Interviewer: The target is an NlpE-like protein from Flavobacteriaceae: MQKIIFIVLFQITTNCFSQELNCSAFKNGTFTYTDPDYADLLTIRTDSIQIDTYPKLNLEMTSTVTWLSDCKYQMVYTKVNDPKMQPIIGVKYVIEIIEINDNKIICQTDSGDVIIKQEMIKLK

The starting nanobody, numbered sequentially like the target, is: EVQLVESGGGLVQPGRSLTLSCAASGFTISNTLMGWYRQAPGKQRELVAAIANNRTFNADSVKGRFTISRDNAKNSIYLQMNSLRPEDTALYYCAAMLVLLGQRYWGQGTQVTVSS

Predicted starting complex, target first:
Amino acid sequence: MQKIIFIVLFQITTNCFSQELNCSAFKNGTFTYTDPDYADLLTIRTDSIQIDTYPKLNLEMTSTVTWLSDCKYQMVYTKVNDPKMQPIIGVKYVIEIIEINDNKIICQTDSGDVIIKQEMIKLK
Amino acid sequence: EVQLVESGGGLVQPGRSLTLSCAASGFTISNTLMGWYRQAPGKQRELVAAIANNRTFNADSVKGRFTISRDNAKNSIYLQMNSLRPEDTALYYCAAMLVLLGQRYWGQGTQVTVSS
């Protein structure tokens, strides 16, 4: 069963200075997820490649990563080690980092009528 | 709200056919990995068939007998089940992967019972 993801809307408007997200530190790294249902999922992202690993299932998926803007990227699945998941090849997602708090980021994926958010923790 | 509603299950004799339907709302299925899963009593849920874009997968146990298909205009997927066997008896679920790997939305399921 899929849990409902909290929608966190944070709007800060200031007229003294611009607050912009600086996502450069999160373009590469090793990430985990705070949602307990996905605590074993490990994401490793380099400049152009992301590898998602679920060790308990022996599942590994590789995607290409293309940054569309400073905080928005597209990923396209290109490889999977499980024949059951082969139809995912060519599936794309557009993800936007919308919040940064130390080593935590909130990522947003727009799936039509639903906006889905995920919180990730950068390990290194 | 994301919803997946399965229909078309029932009691049938071995060797007969059924078509399952899954109507999706709250998202557009055309760019989504969709799948049919089943769970027999006392067993774990297993993937039966999956579809995304022009790619499909069928589990070995149903290959040649079951066909997954998609109708983007009706925002629905289907499972044509031919040559049904008693071991196909299960609760059949529709699923969608709307976001990164590991996040799936499930329907409530539709029961298929194959019995003499």

Designer: Every structure and binding change here is computed, not measured.

Interviewer: Binder Ala50, in CDR2, grazes target Pro87. Is binding preserved with A50F?

Designer: No, predicted binding is reduced. The mutant has no reliable pose, so I can only suggest that the ring lacks room.

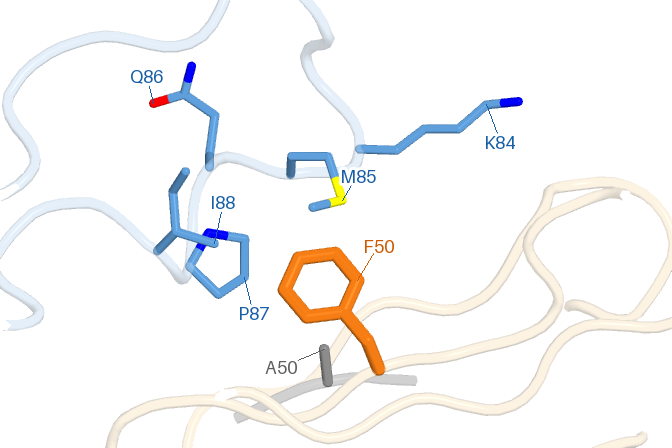
A50F by target Lys84 through Ile88, with the old side chain gray, the new orange and target residues blue. These views use one predicted model apiece and draw its polar contacts as dashes; only those that persist from model to model count as bonds in the text.

Interviewer: In CDR3, Leu101 just reaches target Leu41. Is L101N a poorer binder?

Designer: No, it is predicted to be far better and becomes the baseline. Asn101 rests against target Tyr33 and Tyr38 and hydrogen-bonds to Gln118, so a compact amide seems to suit this partly polar site. Binder Asn31, Val99 and Leu100 also gain contacts.

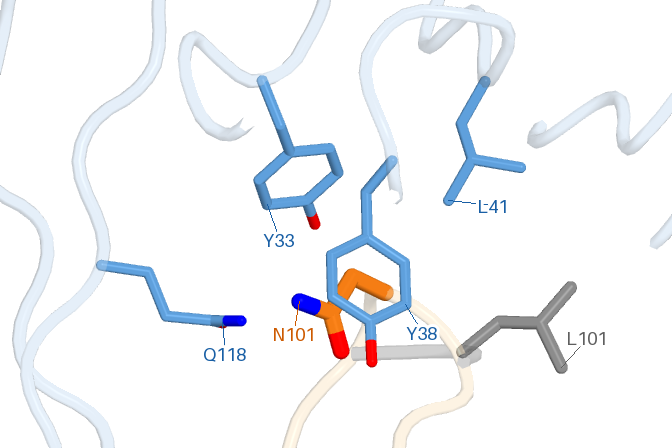
L101N, overlaid on the new pose, with target Tyr33, Tyr38 and Gln118.

Interviewer: Binder Phe57 covers target Pro83, Lys84 and Pro87, while binder Gln103 meets target Tyr38. What's the verdict on F57D+Q103W?

Designer: Unfavorable: much weaker predicted binding. Asp57 keeps only Pro87, Trp103 hardly reaches Tyr38, and contacts elsewhere disappear. Losing the ring over the target's helix may hurt, but either replacement could be responsible.

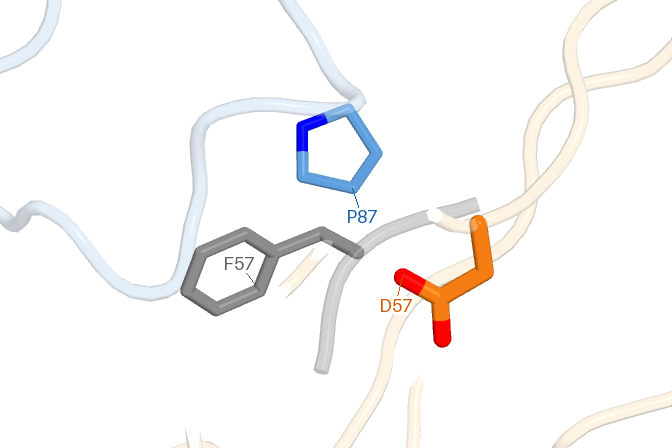
F57D, overlaid on the new pose, with target Pro87.

Interviewer: Binder Asn101 engages target Tyr33, Tyr38 and Gln118. Does N101P make the nanobody stickier?

Designer: No, far less sticky in the model, with no dependable pose. Proline removes the amide and constrains the backbone, either of which could upset the loop.

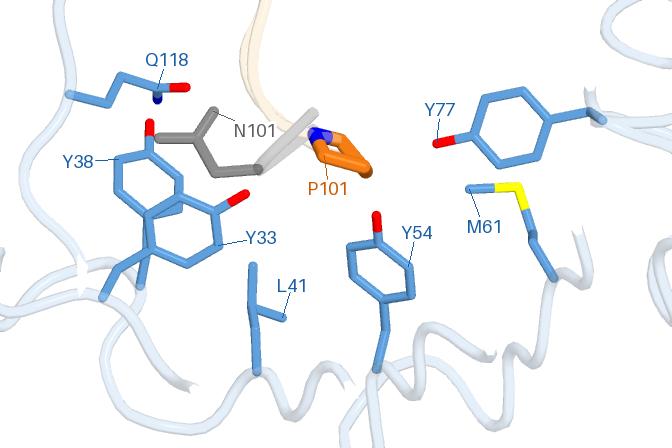
N101P, overlaid on the earlier pose, with target Tyr33, Tyr38 and Gln118.

Interviewer: A52R+N101G changes that same asparagine and binder Ala52, which sits against target Pro87. Would it be preferred over the baseline?

Designer: No, the baseline is expected to bind far better. The mutant's placement is uncertain. Arginine might crowd the helix and glycine might loosen CDR3, but their effects can't be separated.

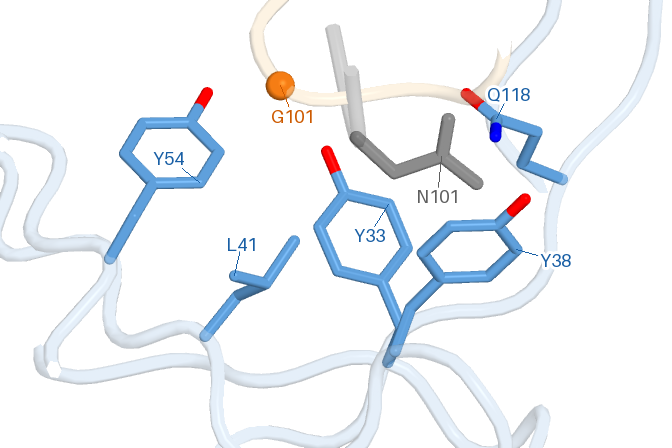
N101G, overlaid on the earlier pose, with target Tyr33, Tyr38 and Gln118.

Interviewer: Binder Gln103 leans on target Tyr38. Which binds more strongly, Q103R or the baseline?

Designer: The baseline, by prediction. Arg103 still lies against Tyr38 and adds a backbone hydrogen bond to it, so the contacts don't explain the decline.

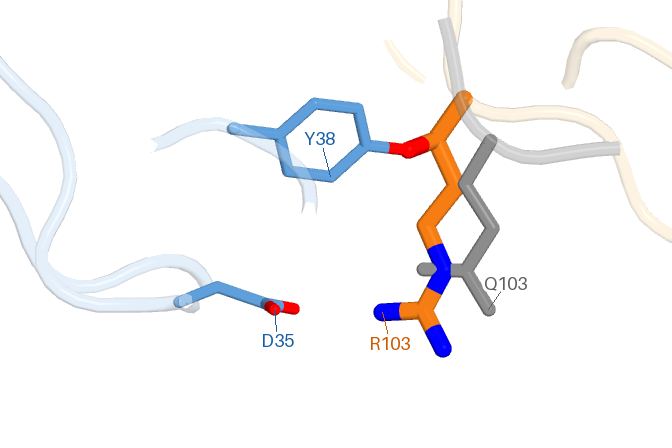
Q103R with target Asp35 and Tyr38.

Interviewer: In CDR1, Thr28 brushes target Ser111. Is binding preserved with T28Q?

Designer: Preserved and improved in the model, so we keep it. Gln28 hydrogen-bonds to target Asp113, plausibly thanks to its longer reach, though that bond need not explain the gain.

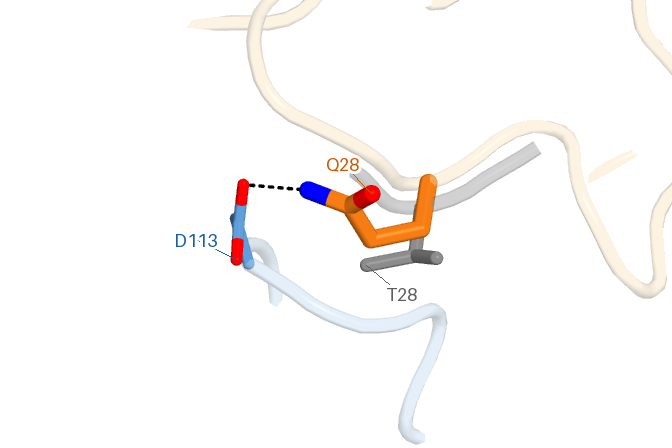
T28Q with target Asp113.

Interviewer: Binder Gly102 has only glancing contact with target Tyr54. Is G102L a poorer binder?

Designer: Yes, far poorer by prediction. Leu102 nestles against target Tyr54, Leu59 and Met61, but binder Leu100 loses target Tyr77. The added bulk may shift the loop, costing more than the new hydrophobic contacts return.

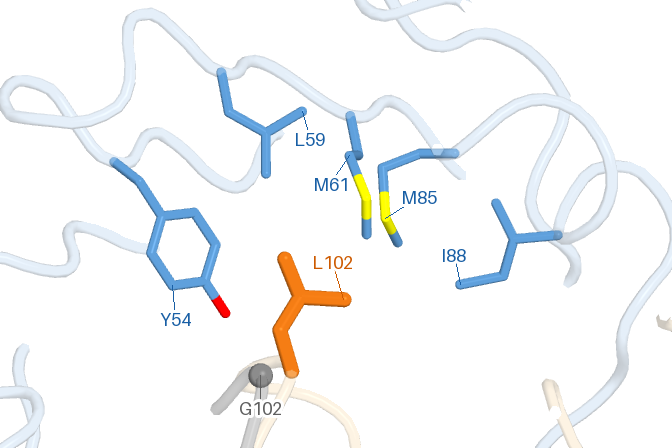
G102L with target Tyr54, Leu59 and Met61.

Interviewer: What's the verdict on G102R, at that same glycine beside target Tyr54?

Designer: Unfavorable: much weaker computed binding, without a trustworthy pose. The loop may need glycine's small size or its backbone freedom.

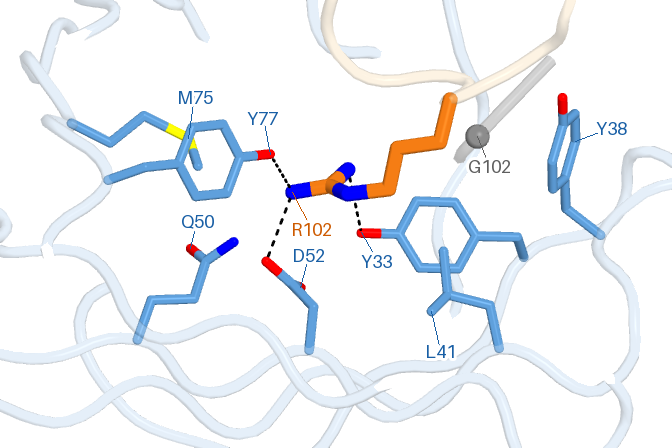
G102R with target residues including Tyr33, Gln50 and Asp52.

Interviewer: Binder Asn54 has no consistent partner. Binder Leu98 touches target Ile116, and its backbone hydrogen-bonds to target Ser111. Is N54D+L98I stickier?

Designer: No, it is predicted to be less sticky. Asp54 finds no partner either, Ile98 keeps Ile116 but loses the bond, and binder Leu100 loses target Tyr77. Isoleucine's branch near the backbone may distort CDR3, though the new charge could also matter.

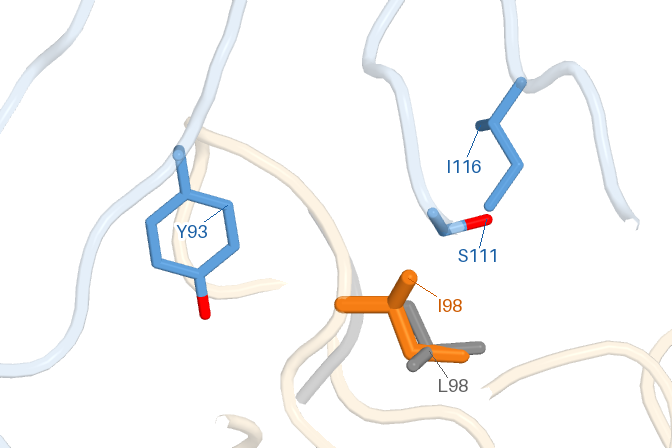
L98I with target Tyr93, Ser111 and Ile116.

Interviewer: Binder Gln28 hydrogen-bonds to target Asp113. Would Q28D be preferred?

Designer: No, neither is predicted to bind better, so glutamine stays. Asp28 merely skims target Ser111, and binder Tyr105 loses target Ile116. The Asp113 bond therefore looks dispensable.

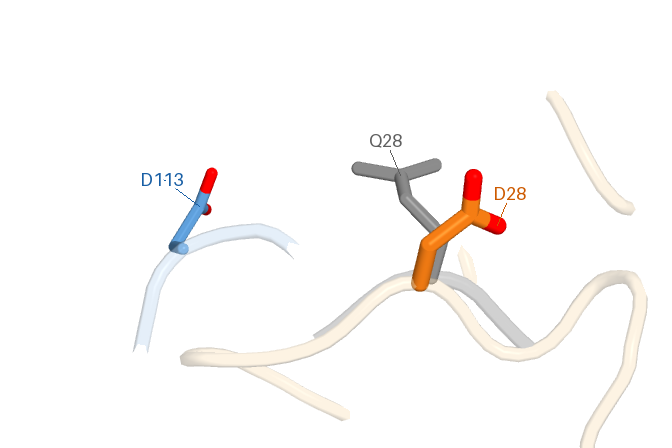
Q28D with target Asp113.

Interviewer: Binder Asn101 lies against target Tyr33 and Tyr38. How does N101F rank against the baseline?

Designer: The baseline binds far more strongly in the model, and the mutant can't be placed reliably. With leucine also faring worse than asparagine, this site seems to disfavor bulky hydrophobic groups despite its aromatic lining.

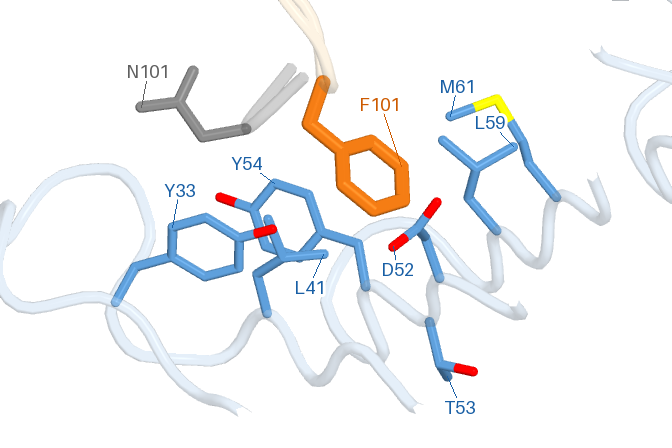
N101F with target residues including Tyr33, Leu41 and Tyr54.

Interviewer: Binder Leu100 sits among target Met75, Tyr77, Tyr93 and Ile95, with a backbone hydrogen bond to target Tyr54. Is binding preserved with L100I?

Designer: Preserved and improved, by prediction, making this the baseline. Ile100 retains Met75, Tyr93 and Ile95. Its shape may fit these hydrophobic strands better, but no new contact accounts for the gain.

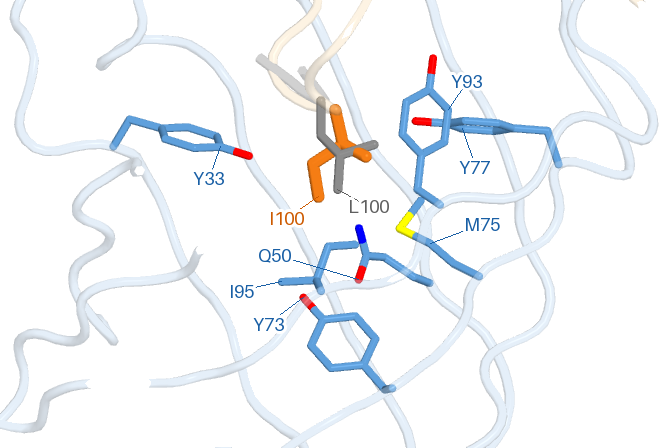
L100I with target Met75, Tyr77, Tyr93 and Ile95.

Interviewer: Binder Ala50 grazes target Lys84 and Pro87, and binder Gly102 grazes target Tyr54. Is A50V+G102Y a poorer binder?

Designer: Yes, it is computed to be poorer. Val50 meets Pro87, and Tyr102 spreads over target Tyr54, Leu57, Leu59, Met61 and Met85, while binder Leu33 loses Pro87. Removing glycine may again be costly, though valine's share is unknown.

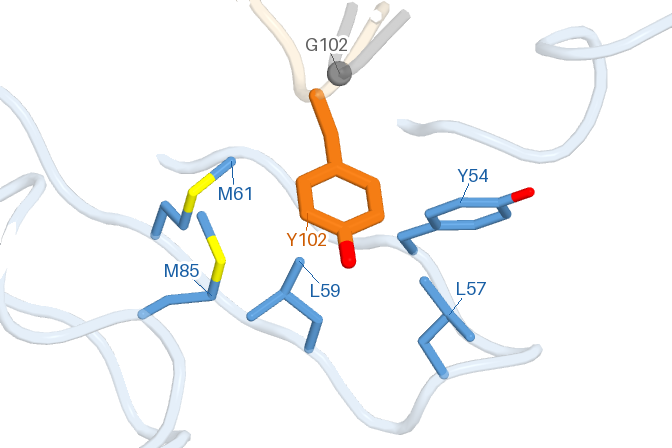
G102Y with target Tyr54, Leu57, Leu59, Met61 and Met85.

Interviewer: Binder Leu33 touches target Met85, Pro87 and Ile88, and binder Phe57 covers target Pro83, Lys84 and Pro87. What's the verdict on L33Y+F57Y?

Designer: Favorable: stronger predicted binding, and both replacements carry forward. The tyrosines keep those contacts, and binder Tyr33 adds a hydrogen bond to the backbone of target Lys84. That may help anchor the helix, but neither replacement is tested alone.

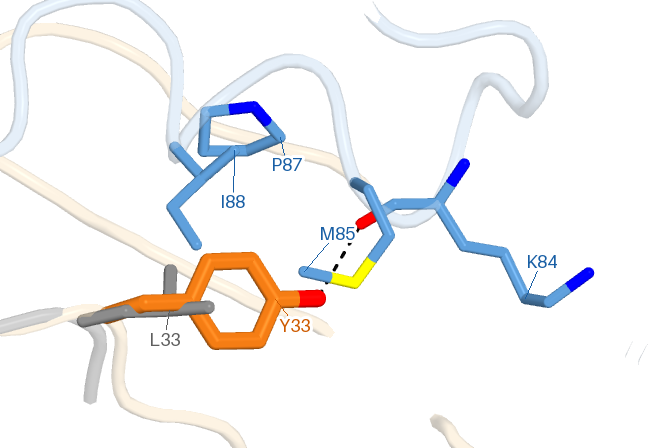
L33Y with target Lys84, Met85, Pro87 and Ile88.

Interviewer: In CDR2, Arg55 lies along target Pro87 and Ile89. Does R55F make the binder stickier?

Designer: No, far less sticky in the model. Phe55 keeps only Pro87, and binder Gly26 loses its backbone hydrogen bond with target Val114. A rigid ring probably can't follow the surface as arginine's long, flexible chain does.

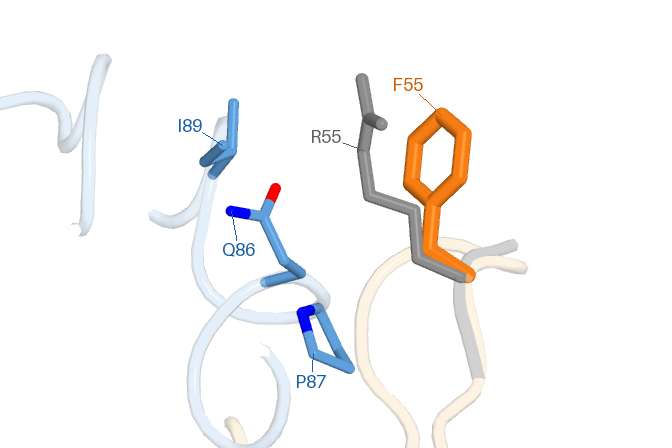
R55F with target Gln86, Pro87 and Ile89.

Interviewer: Binder Tyr33 bonds to the target's Lys84 backbone and touches its Met85, Pro87 and Ile88. Would Y33W be preferred?

Designer: No, the baseline is expected to bind far better. Trp33 keeps the packing and binder Met97 gains target Met85, but the hydrogen bond is gone. That suggests the hydroxyl matters, although tryptophan's bulk could also hurt.

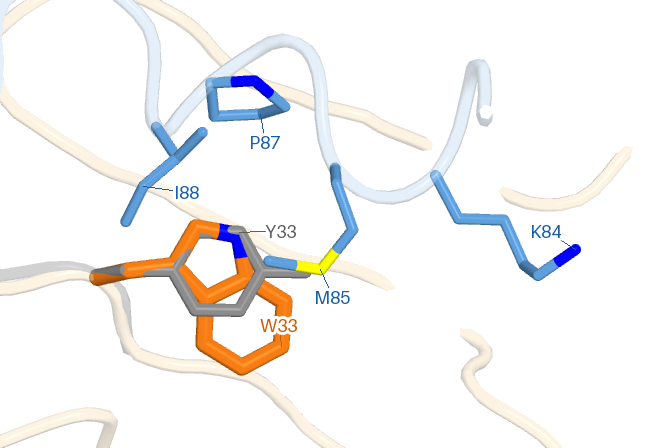
Y33W with target Lys84, Met85, Pro87 and Ile88.

Interviewer: Which design is best overall?

Designer: T28Q+L33Y+F57Y+L100I+L101N, which has a confidently modelled interface and is predicted to bind far better than the start: EVQLVESGGGLVQPGRSLTLSCAASGFQISNTYMGWYRQAPGKQRELVAAIANNRTYNADSVKGRFTISRDNAKNSIYLQMNSLRPEDTALYYCAAMLVINGQRYWGQGTQVTVSS

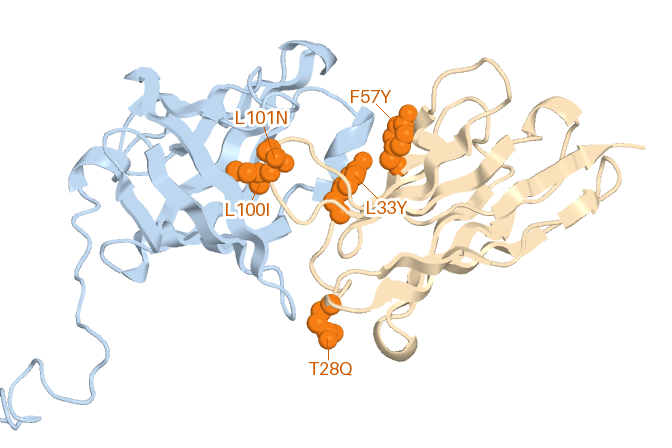
The final complex, with the target pale blue, the binder pale orange and changed side chains as orange spheres.

Interviewer: What does this target want from a binder?

Designer: The predictions favor gripping two surfaces. On the target helix around Pro87, they favor tyrosines at binder positions 33 and 57, the former offering a hydrogen bond, beside small Ala50 and Ala52 and flexible Arg55.

Across the target's strands, they favor a hydrophobic CDR3 run from Met97 to Ile100, secured by backbone hydrogen bonds. After it come compact, polar Asn101 against target Tyr33, Tyr38 and Gln118, then binder Gly102 and Gln103. Binder position 28 accepts glutamine or aspartate.

They disfavor tryptophan at 33, phenylalanine at 50 or 55, arginine at 103, and trading Asn101 for proline or a large hydrophobic residue. Bulk at 102 also weakens predicted binding, even when it adds contacts.